Scientist: The target is 50S ribosomal protein L7ae from Nitrososphaerota, possibly one domain of it: MLKIEKALKEAVAGSKFKCGHKQALQSIKGSKLIVISRSADTTTRRELEQQALSAGVPIYQFDGNSTQLGKLCGKPFRVAVVALKTE

The starting design is a 66-residue minibinder: SEEEMDAVWQRFADLRKRHGMTPDQIFDYLVNERGFSPAVVQIYVRLARNPPDEFDDAADDYLAEQ

Structure prediction before any mutation:
């Protein structure tokens, strides 16, 4: 739980992340982890799970809502999905 | 405040995406009718004038959660 928050903060500090469900899908092959907020829509979650499985990218269910995830990413808006990038 | 920013963002996203209001119309409504801070509302007006892909994506994701 705290390990993912630390990994997310490190990715944000290094600008190695993409926010948004469409952004995550577009860059899924370059991702090491997909983080999904607890409040994310079921259709969004299902699509990401399917695409992540196909690409061999693990998914983590963030133990917080999109407000909290957005704050961790340094955004002034809610973020439902974050892709952590390998580079 | 973070609480005010979140309240403004939620309303901004809804008015822009669901009701088709322009950034200027939303600013006028939220500031003059709802009493939100102009400085806070302006954050989202600036984003909406030249929206990064992540901004629109976040709004769509938020509305899907509702």
């Amino acid at each position: 739980m705290l390990k993912i928050e630390k990994a997310l903060k490190e990715a944000v500090a290094g600008s190695k992340f993409k926010c948004g469900h469409k952004q995550a899908l577009q860059s899924i092959k370059g991702s090491k982890l997909i983080v999904i907020s607890r409040s994310a829509d079921t259709t969004t979650r299902r699509e990401l799970e399917q695409q992540a499985l196909s690409a061999g990218v693990p998914i983590y269910q963030f133990d917080g809502n999109s407000t909290q995830l957005g704050k961790l990413c340094g955004k002034p808006f809610r973020v439902a999905v974050v892709a952590l990038k390998t580079e | 405040s973070e609480e005010e920013m979140d309240a403004v963002w939620q309303r901004f996203a809804d008015l822009r995406k669901r009701h088709g209001m322009t950034p200027d119309q939303i600013f006028d409504y939220l500031v003059n009718e709802r009493g939100f801070s102009p400085a806070v509302v302006q954050i989202y007006v600036r984003l909406a004038r030249n929206p990064p892909d992540e901004f629109d994506d976040a709004a769509d994701d938020y509305l899907a959660e509702q």

Where do they meet?

Colleague: Binder helices 1 and 3 lie against the target loop carrying P76, F77 and R78. Binder helix 4 runs from that loop past target H21, K22 and Q23, at the start of a helix, to target S39, A40 and D41. Every structure here, like every gain, loss or lack of change, is computed rather than measured.

Scientist: What happens with D57→A, A64→H and E65→Y together in helix 4?

Colleague: Binder D57 hydrogen-bonds to the backbone of target H21, K22 and Q23, A64 touches target D41, and E65 hydrogen-bonds to target S39 and S66. The variant is a poorer predicted binder. A57 touches target C19, while H64 and Y65 both reach target H21. The new contacts probably cannot repay the lost hydrogen bonds, though no substitution can be singled out.

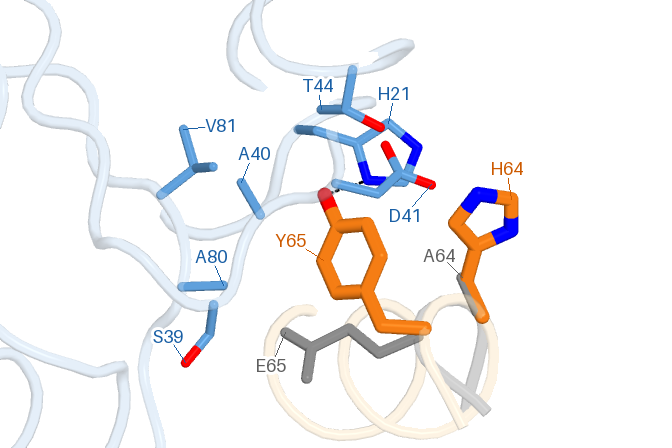
E65→Y and A64→H near target H21, S39 and D41, with the old binder overlaid on the new pose, old side chains gray, new ones orange and target residues blue. The close-ups each come from a single predicted structure, whose polar contacts are dashed; the description keeps to bonds found in a majority of the models.

Scientist: And A59→L, also in helix 4?

Colleague: Binder A59 has no lasting contact with the target. The calculation disfavors leucine here. It makes no lasting contact either, and binder Q10 loses touch with target R78, but the cause is unclear.

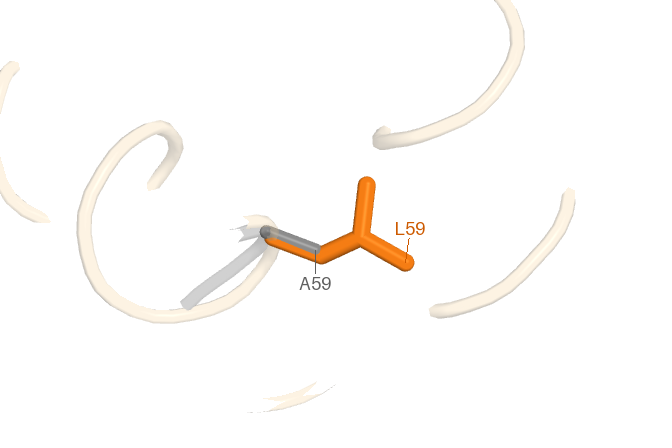
A59→L, with no target residue close enough to show.

Scientist: What about E54→I?

Colleague: Binder E54, early in helix 4, forms a salt bridge with target K75 and rests against C19 and F77. Isoleucine is predicted to be very damaging. It keeps those neighbors but loses the salt bridge, and binder D57 loses its hydrogen bond to the target K22 backbone. Nonpolar contact seems a poor replacement for the charge pair.

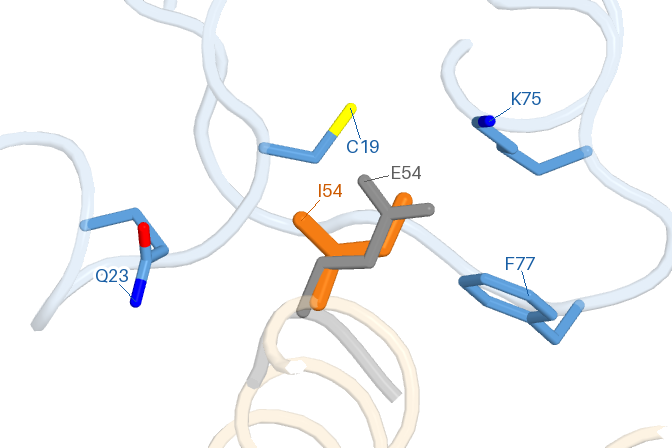
E54→I beside target C19, K75 and F77.

Scientist: How do D61→Y, Y62→A and A64→R fare?

Colleague: In helix 4, D61 hydrogen-bonds to the backbone and side chain of target H21, Y62 leans on target R78, and A64 touches target D41. The combination is strongly disfavored. R64 gains a salt bridge to target D41, but Y61 retains only target A80, and A62 falls out of contact. The losses at target H21 and R78 may outweigh the gain.

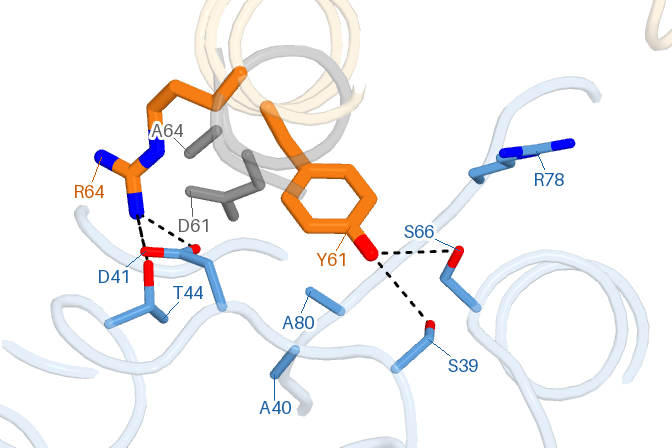
D61→Y and A64→R near target D41, T44, R78 and A80.

Scientist: What does E3→Y do in helix 1?

Colleague: Binder E3 does not consistently touch the target. This variant is a better predicted binder and becomes the running best, so Y3 is carried forward. The tyrosine has no regular target partner either, which leaves the gain unexplained by contacts.

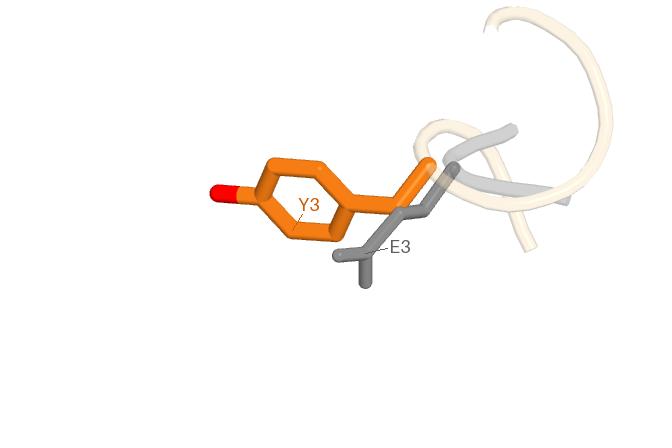
E3→Y, with no target residue near enough to draw.

Scientist: And L47→K on that design?

Colleague: Binder L47, in helix 3, sits against target F77. Lysine makes a much poorer predicted binder, which cannot be placed reliably on the target. The likely cost is burying a charge where leucine gives the aromatic ring a nonpolar partner.

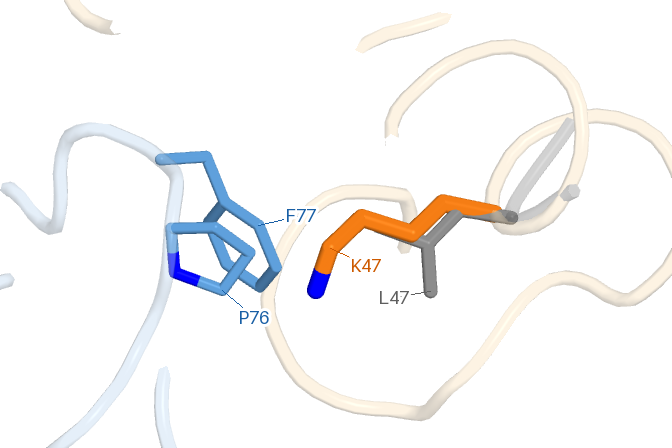
L47→K overlaid on the earlier pose, beside target P76 and F77.

Scientist: What about D61→P alone?

Colleague: Binder D61 hydrogen-bonds to the target H21 backbone and touches A80. The calculation strongly disfavors proline, and the binding arrangement becomes uncertain. Proline removes the hydrogen-bonding carboxylate and may also distort helix 4.

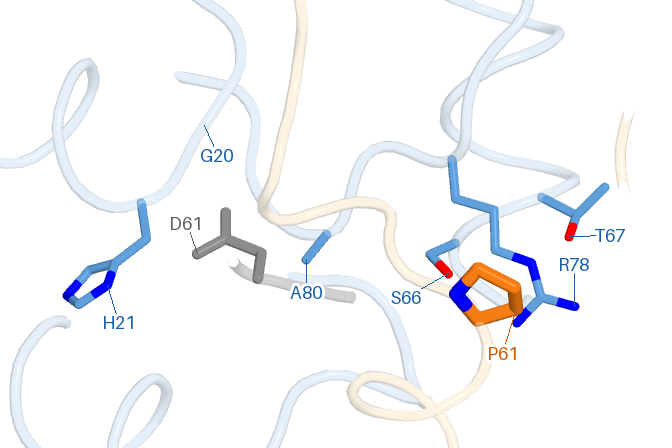
D61→P overlaid on the earlier pose, near target G20, H21 and A80.

Scientist: How does A59→L fare with Y3 present?

Colleague: Binder A59 still lacks a regular target partner. This time leucine is predicted to be tolerated, about level with the running best, and it is not kept. It again stays clear of the target, so contacts do not explain why the two backgrounds differ.

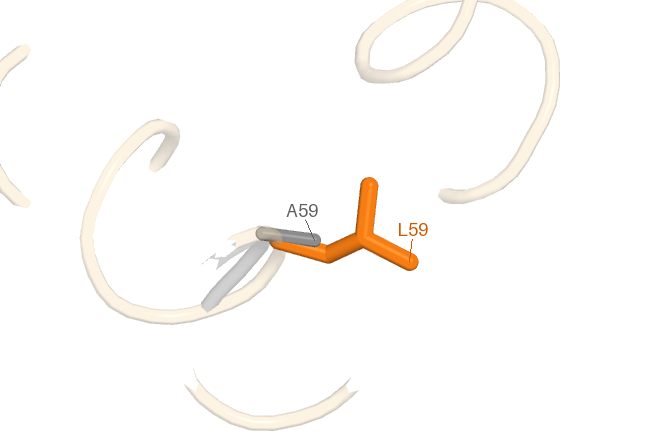
A59→L, with no target residue within drawing range.

Scientist: What follows from M5→V, W9→E and D61→S?

Colleague: In helix 1, M5 touches target P76 and W9 lies against target F77 and R78, while D61 in helix 4 holds the target H21 backbone. Together the substitutions are predicted to be severely damaging. No dependable complex emerges, plausibly because nonpolar cover and a polar anchor are weakened at once.

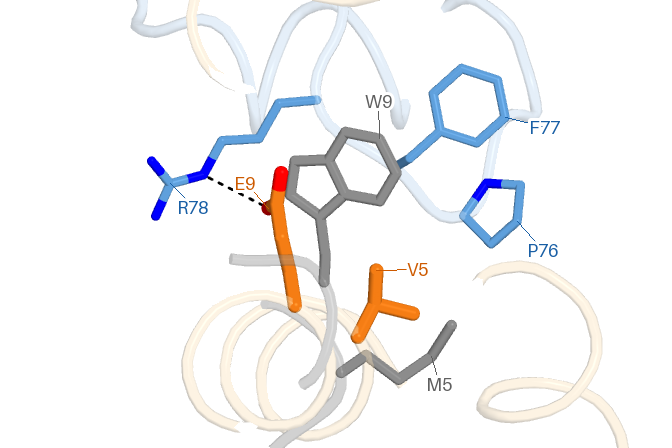
W9→E and M5→V near target P76, F77 and R78.

Scientist: And Q10→E?

Colleague: Binder Q10, in helix 1, rests against target R78. Glutamate gives a poorer predicted binder. It does form a salt bridge with R78, but binder E65 loses its hydrogen bond to target S66. Since that arginine already pairs with binder D6, another acid may add too little to pay for shedding its water.

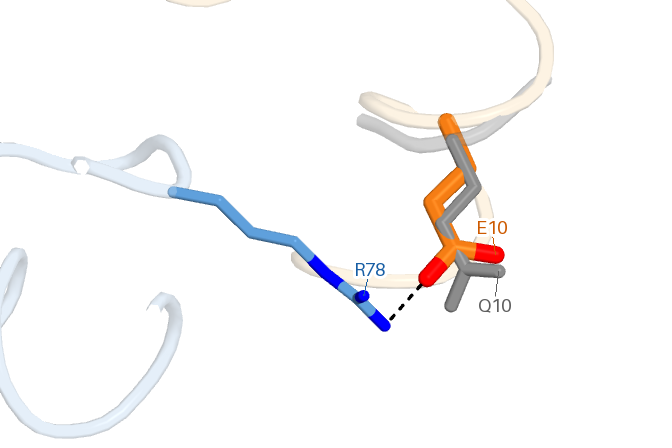
Q10→E beside target R78.

Scientist: What does D60→W do?

Colleague: In the running best, D60 on helix 4 forms a salt bridge with target K22. Tryptophan is heavily disfavored by the calculation, leaving the binder's position unresolved. Lost charge pairing, added bulk or both could be responsible.

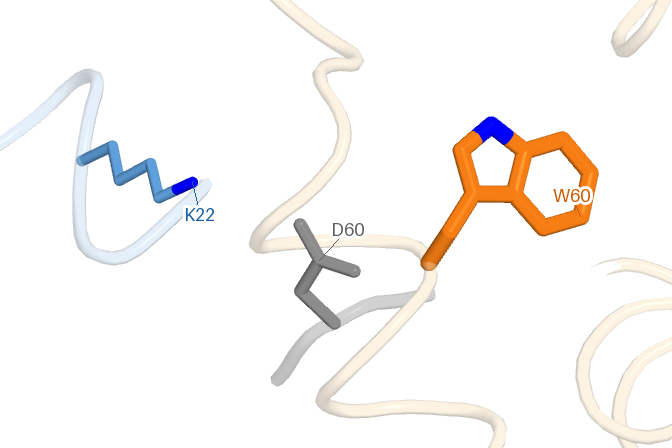
D60→W overlaid on the earlier pose, beside target K22.

Scientist: How about I43→F, Y62→G and A64→L?

Colleague: I43 in helix 3 touches target P76, while Y62 and A64 in helix 4 touch target R78 and D41 respectively. This is a far poorer predicted binder, with no trustworthy placement. Phenylalanine might crowd the proline and glycine might loosen helix 4, but the effects cannot be separated.

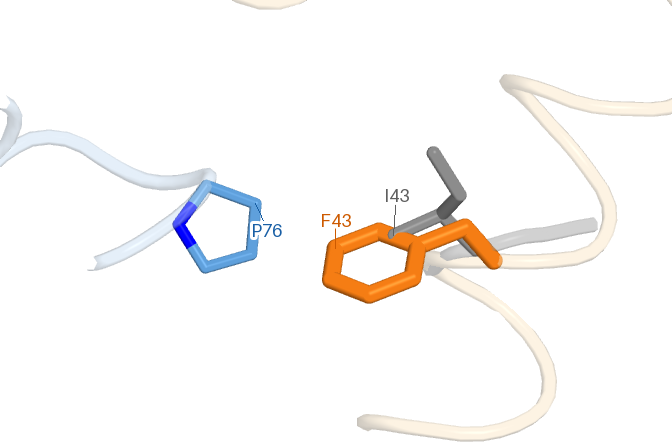
I43→F overlaid on the earlier pose, beside target P76.

Scientist: And D6→E, D57→S and A58→M?

Colleague: Binder D6, in helix 1, pairs with target R78 and hydrogen-bonds to T67. Binder D57 grips the target backbone from H21 to Q23, and A58 sits against target F77. The set is predicted to be highly damaging, and no clear binding mode remains. Serine may be too short to replace aspartate, and methionine too large for the alanine's space.

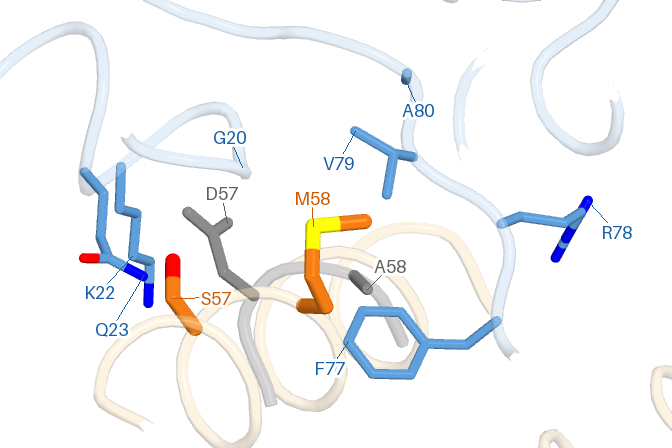
D57→S and A58→M near target G20, K22, Q23 and F77.

Scientist: What happens with W9→F, P51→H and A59→L?

Colleague: Binder W9 lies against target F77 and R78, whereas P51, in a binder loop, and A59 have no persistent target contacts. The calculation favors this variant, and all three substitutions join Y3 in the running best. F9 keeps both of the tryptophan's partners, H51 and L59 stay off the interface, and binder E54 loses touch with target C19. The smaller ring may fit better, or the other changes may help the binder's fold, but none can take the credit alone.

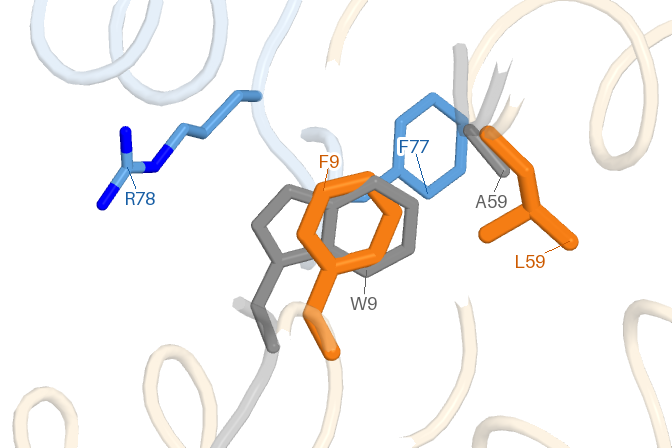
W9→F and A59→L, shown with target F77 and R78.

Scientist: What about E54→D?

Colleague: Binder E54 still pairs with target K75 and touches F77. Aspartate yields a much poorer predicted binder, whose contacts cannot be assigned with confidence. The charge is unchanged but the side chain is one carbon shorter. Taken with the isoleucine result, this suggests that both charge and reach matter.

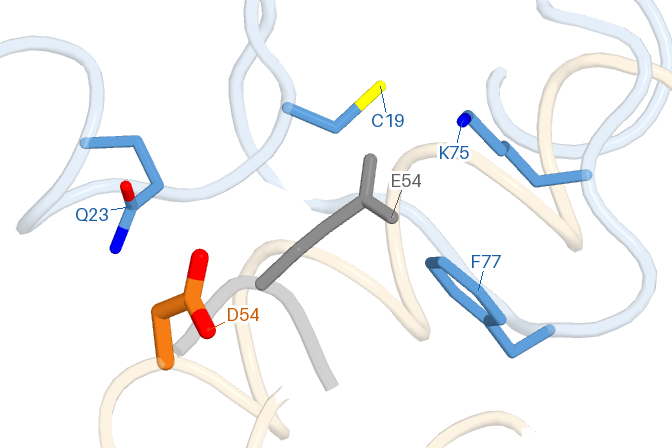
E54→D overlaid on the earlier pose, near target C19, K75 and F77.

Scientist: And D57→Y by itself?

Colleague: Binder D57 hydrogen-bonds to the backbone of target H21, K22 and Q23. Tyrosine is predicted to be very damaging. It still touches target K22 and Q23, but those hydrogen bonds vanish, as does the salt bridge from binder D60 to target K22. The start of a helix exposes backbone NH groups, and a compact carboxylate probably caps them in a way the bulky ring cannot.

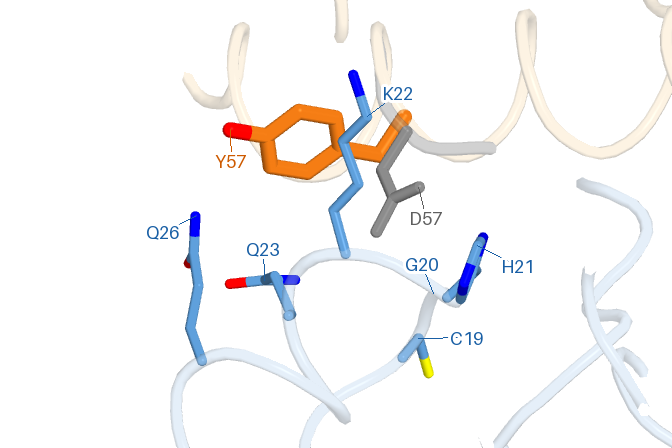
D57→Y near target G20, H21, K22 and Q23.

Scientist: How do Y44→A, D57→T and D60→V fare?

Colleague: Binder Y44, in helix 3, rests on target P76 and hydrogen-bonds to its backbone. D57 caps the target helix, and D60 pairs with target K22. The calculation strongly disfavors the variant and gives no convincing complex. Each substitution removes a group used in a polar interaction, so all three may contribute.

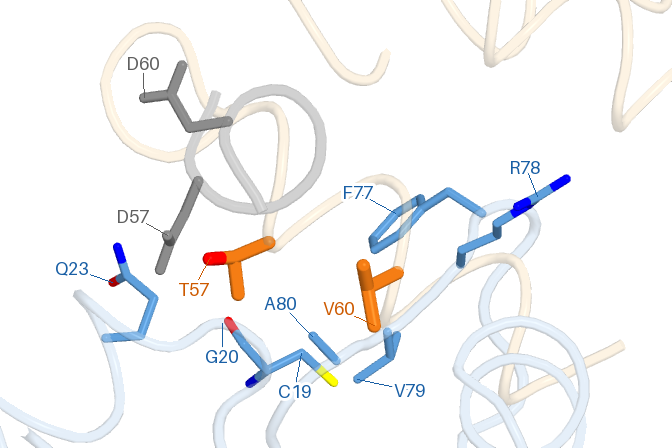
D57→T and D60→V overlaid on the earlier pose, near target G20, Q23 and F77.

Scientist: What about M5→V, F9→D and F55→M?

Colleague: Binder M5 touches target P76, F9 covers target F77 and R78, and F55 meets target F77 from helix 4. The result is a far poorer predicted binder with no settled position. Removing aromatic rings around target F77 while introducing a charge probably disrupts the nonpolar patch, though the individual shares are unknown.

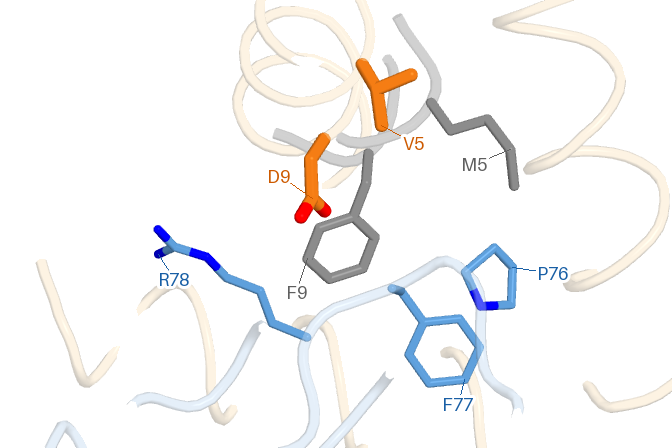
F9→D and M5→V near target P76, F77 and R78.

Scientist: Which design is best overall?

Colleague: The one carrying E3→Y, W9→F, P51→H and A59→L. It is a far better predicted binder than the start, with a confidently modelled interface. Its sequence is: SEYEMDAVFQRFADLRKRHGMTPDQIFDYLVNERGFSPAVVQIYVRLARNHPDEFDDALDDYLAEQ

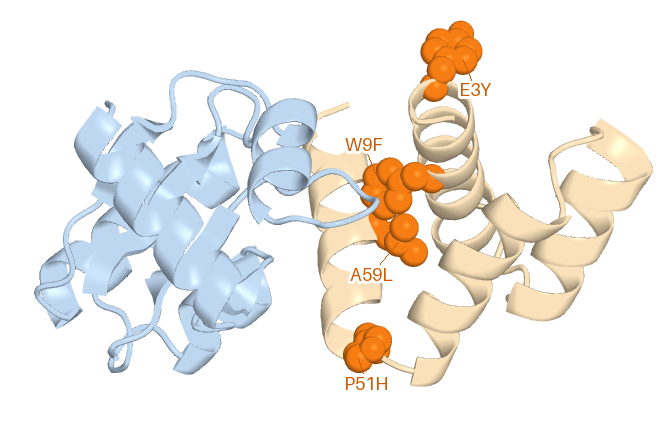
The whole final complex, with the target pale blue, the binder pale orange and side chains that differ from the start as orange spheres.

Scientist: So what does this target want from a binder?

Colleague: The predictions favor nonpolar cover over target P76 and F77, supplied by binder M5, F9, I43, Y44, L47, F55 and A58. Either tryptophan or phenylalanine serves at position 9. Of this group only L47 is changed alone, so the case for the others rests on contacts and combined substitutions.

They also favor precisely placed acids on binder helix 4: glutamate at 54 to reach target K75, aspartates at 57 and 61 for the target backbone around H21, and aspartate at 60 for target K22. They argue against putting charge in the nonpolar patch, shortening E54, or trading those acids for bulky residues or proline. An extra salt bridge is no guarantee of a predicted gain, and the favored variants preserve both the nonpolar patch and the acidic anchors.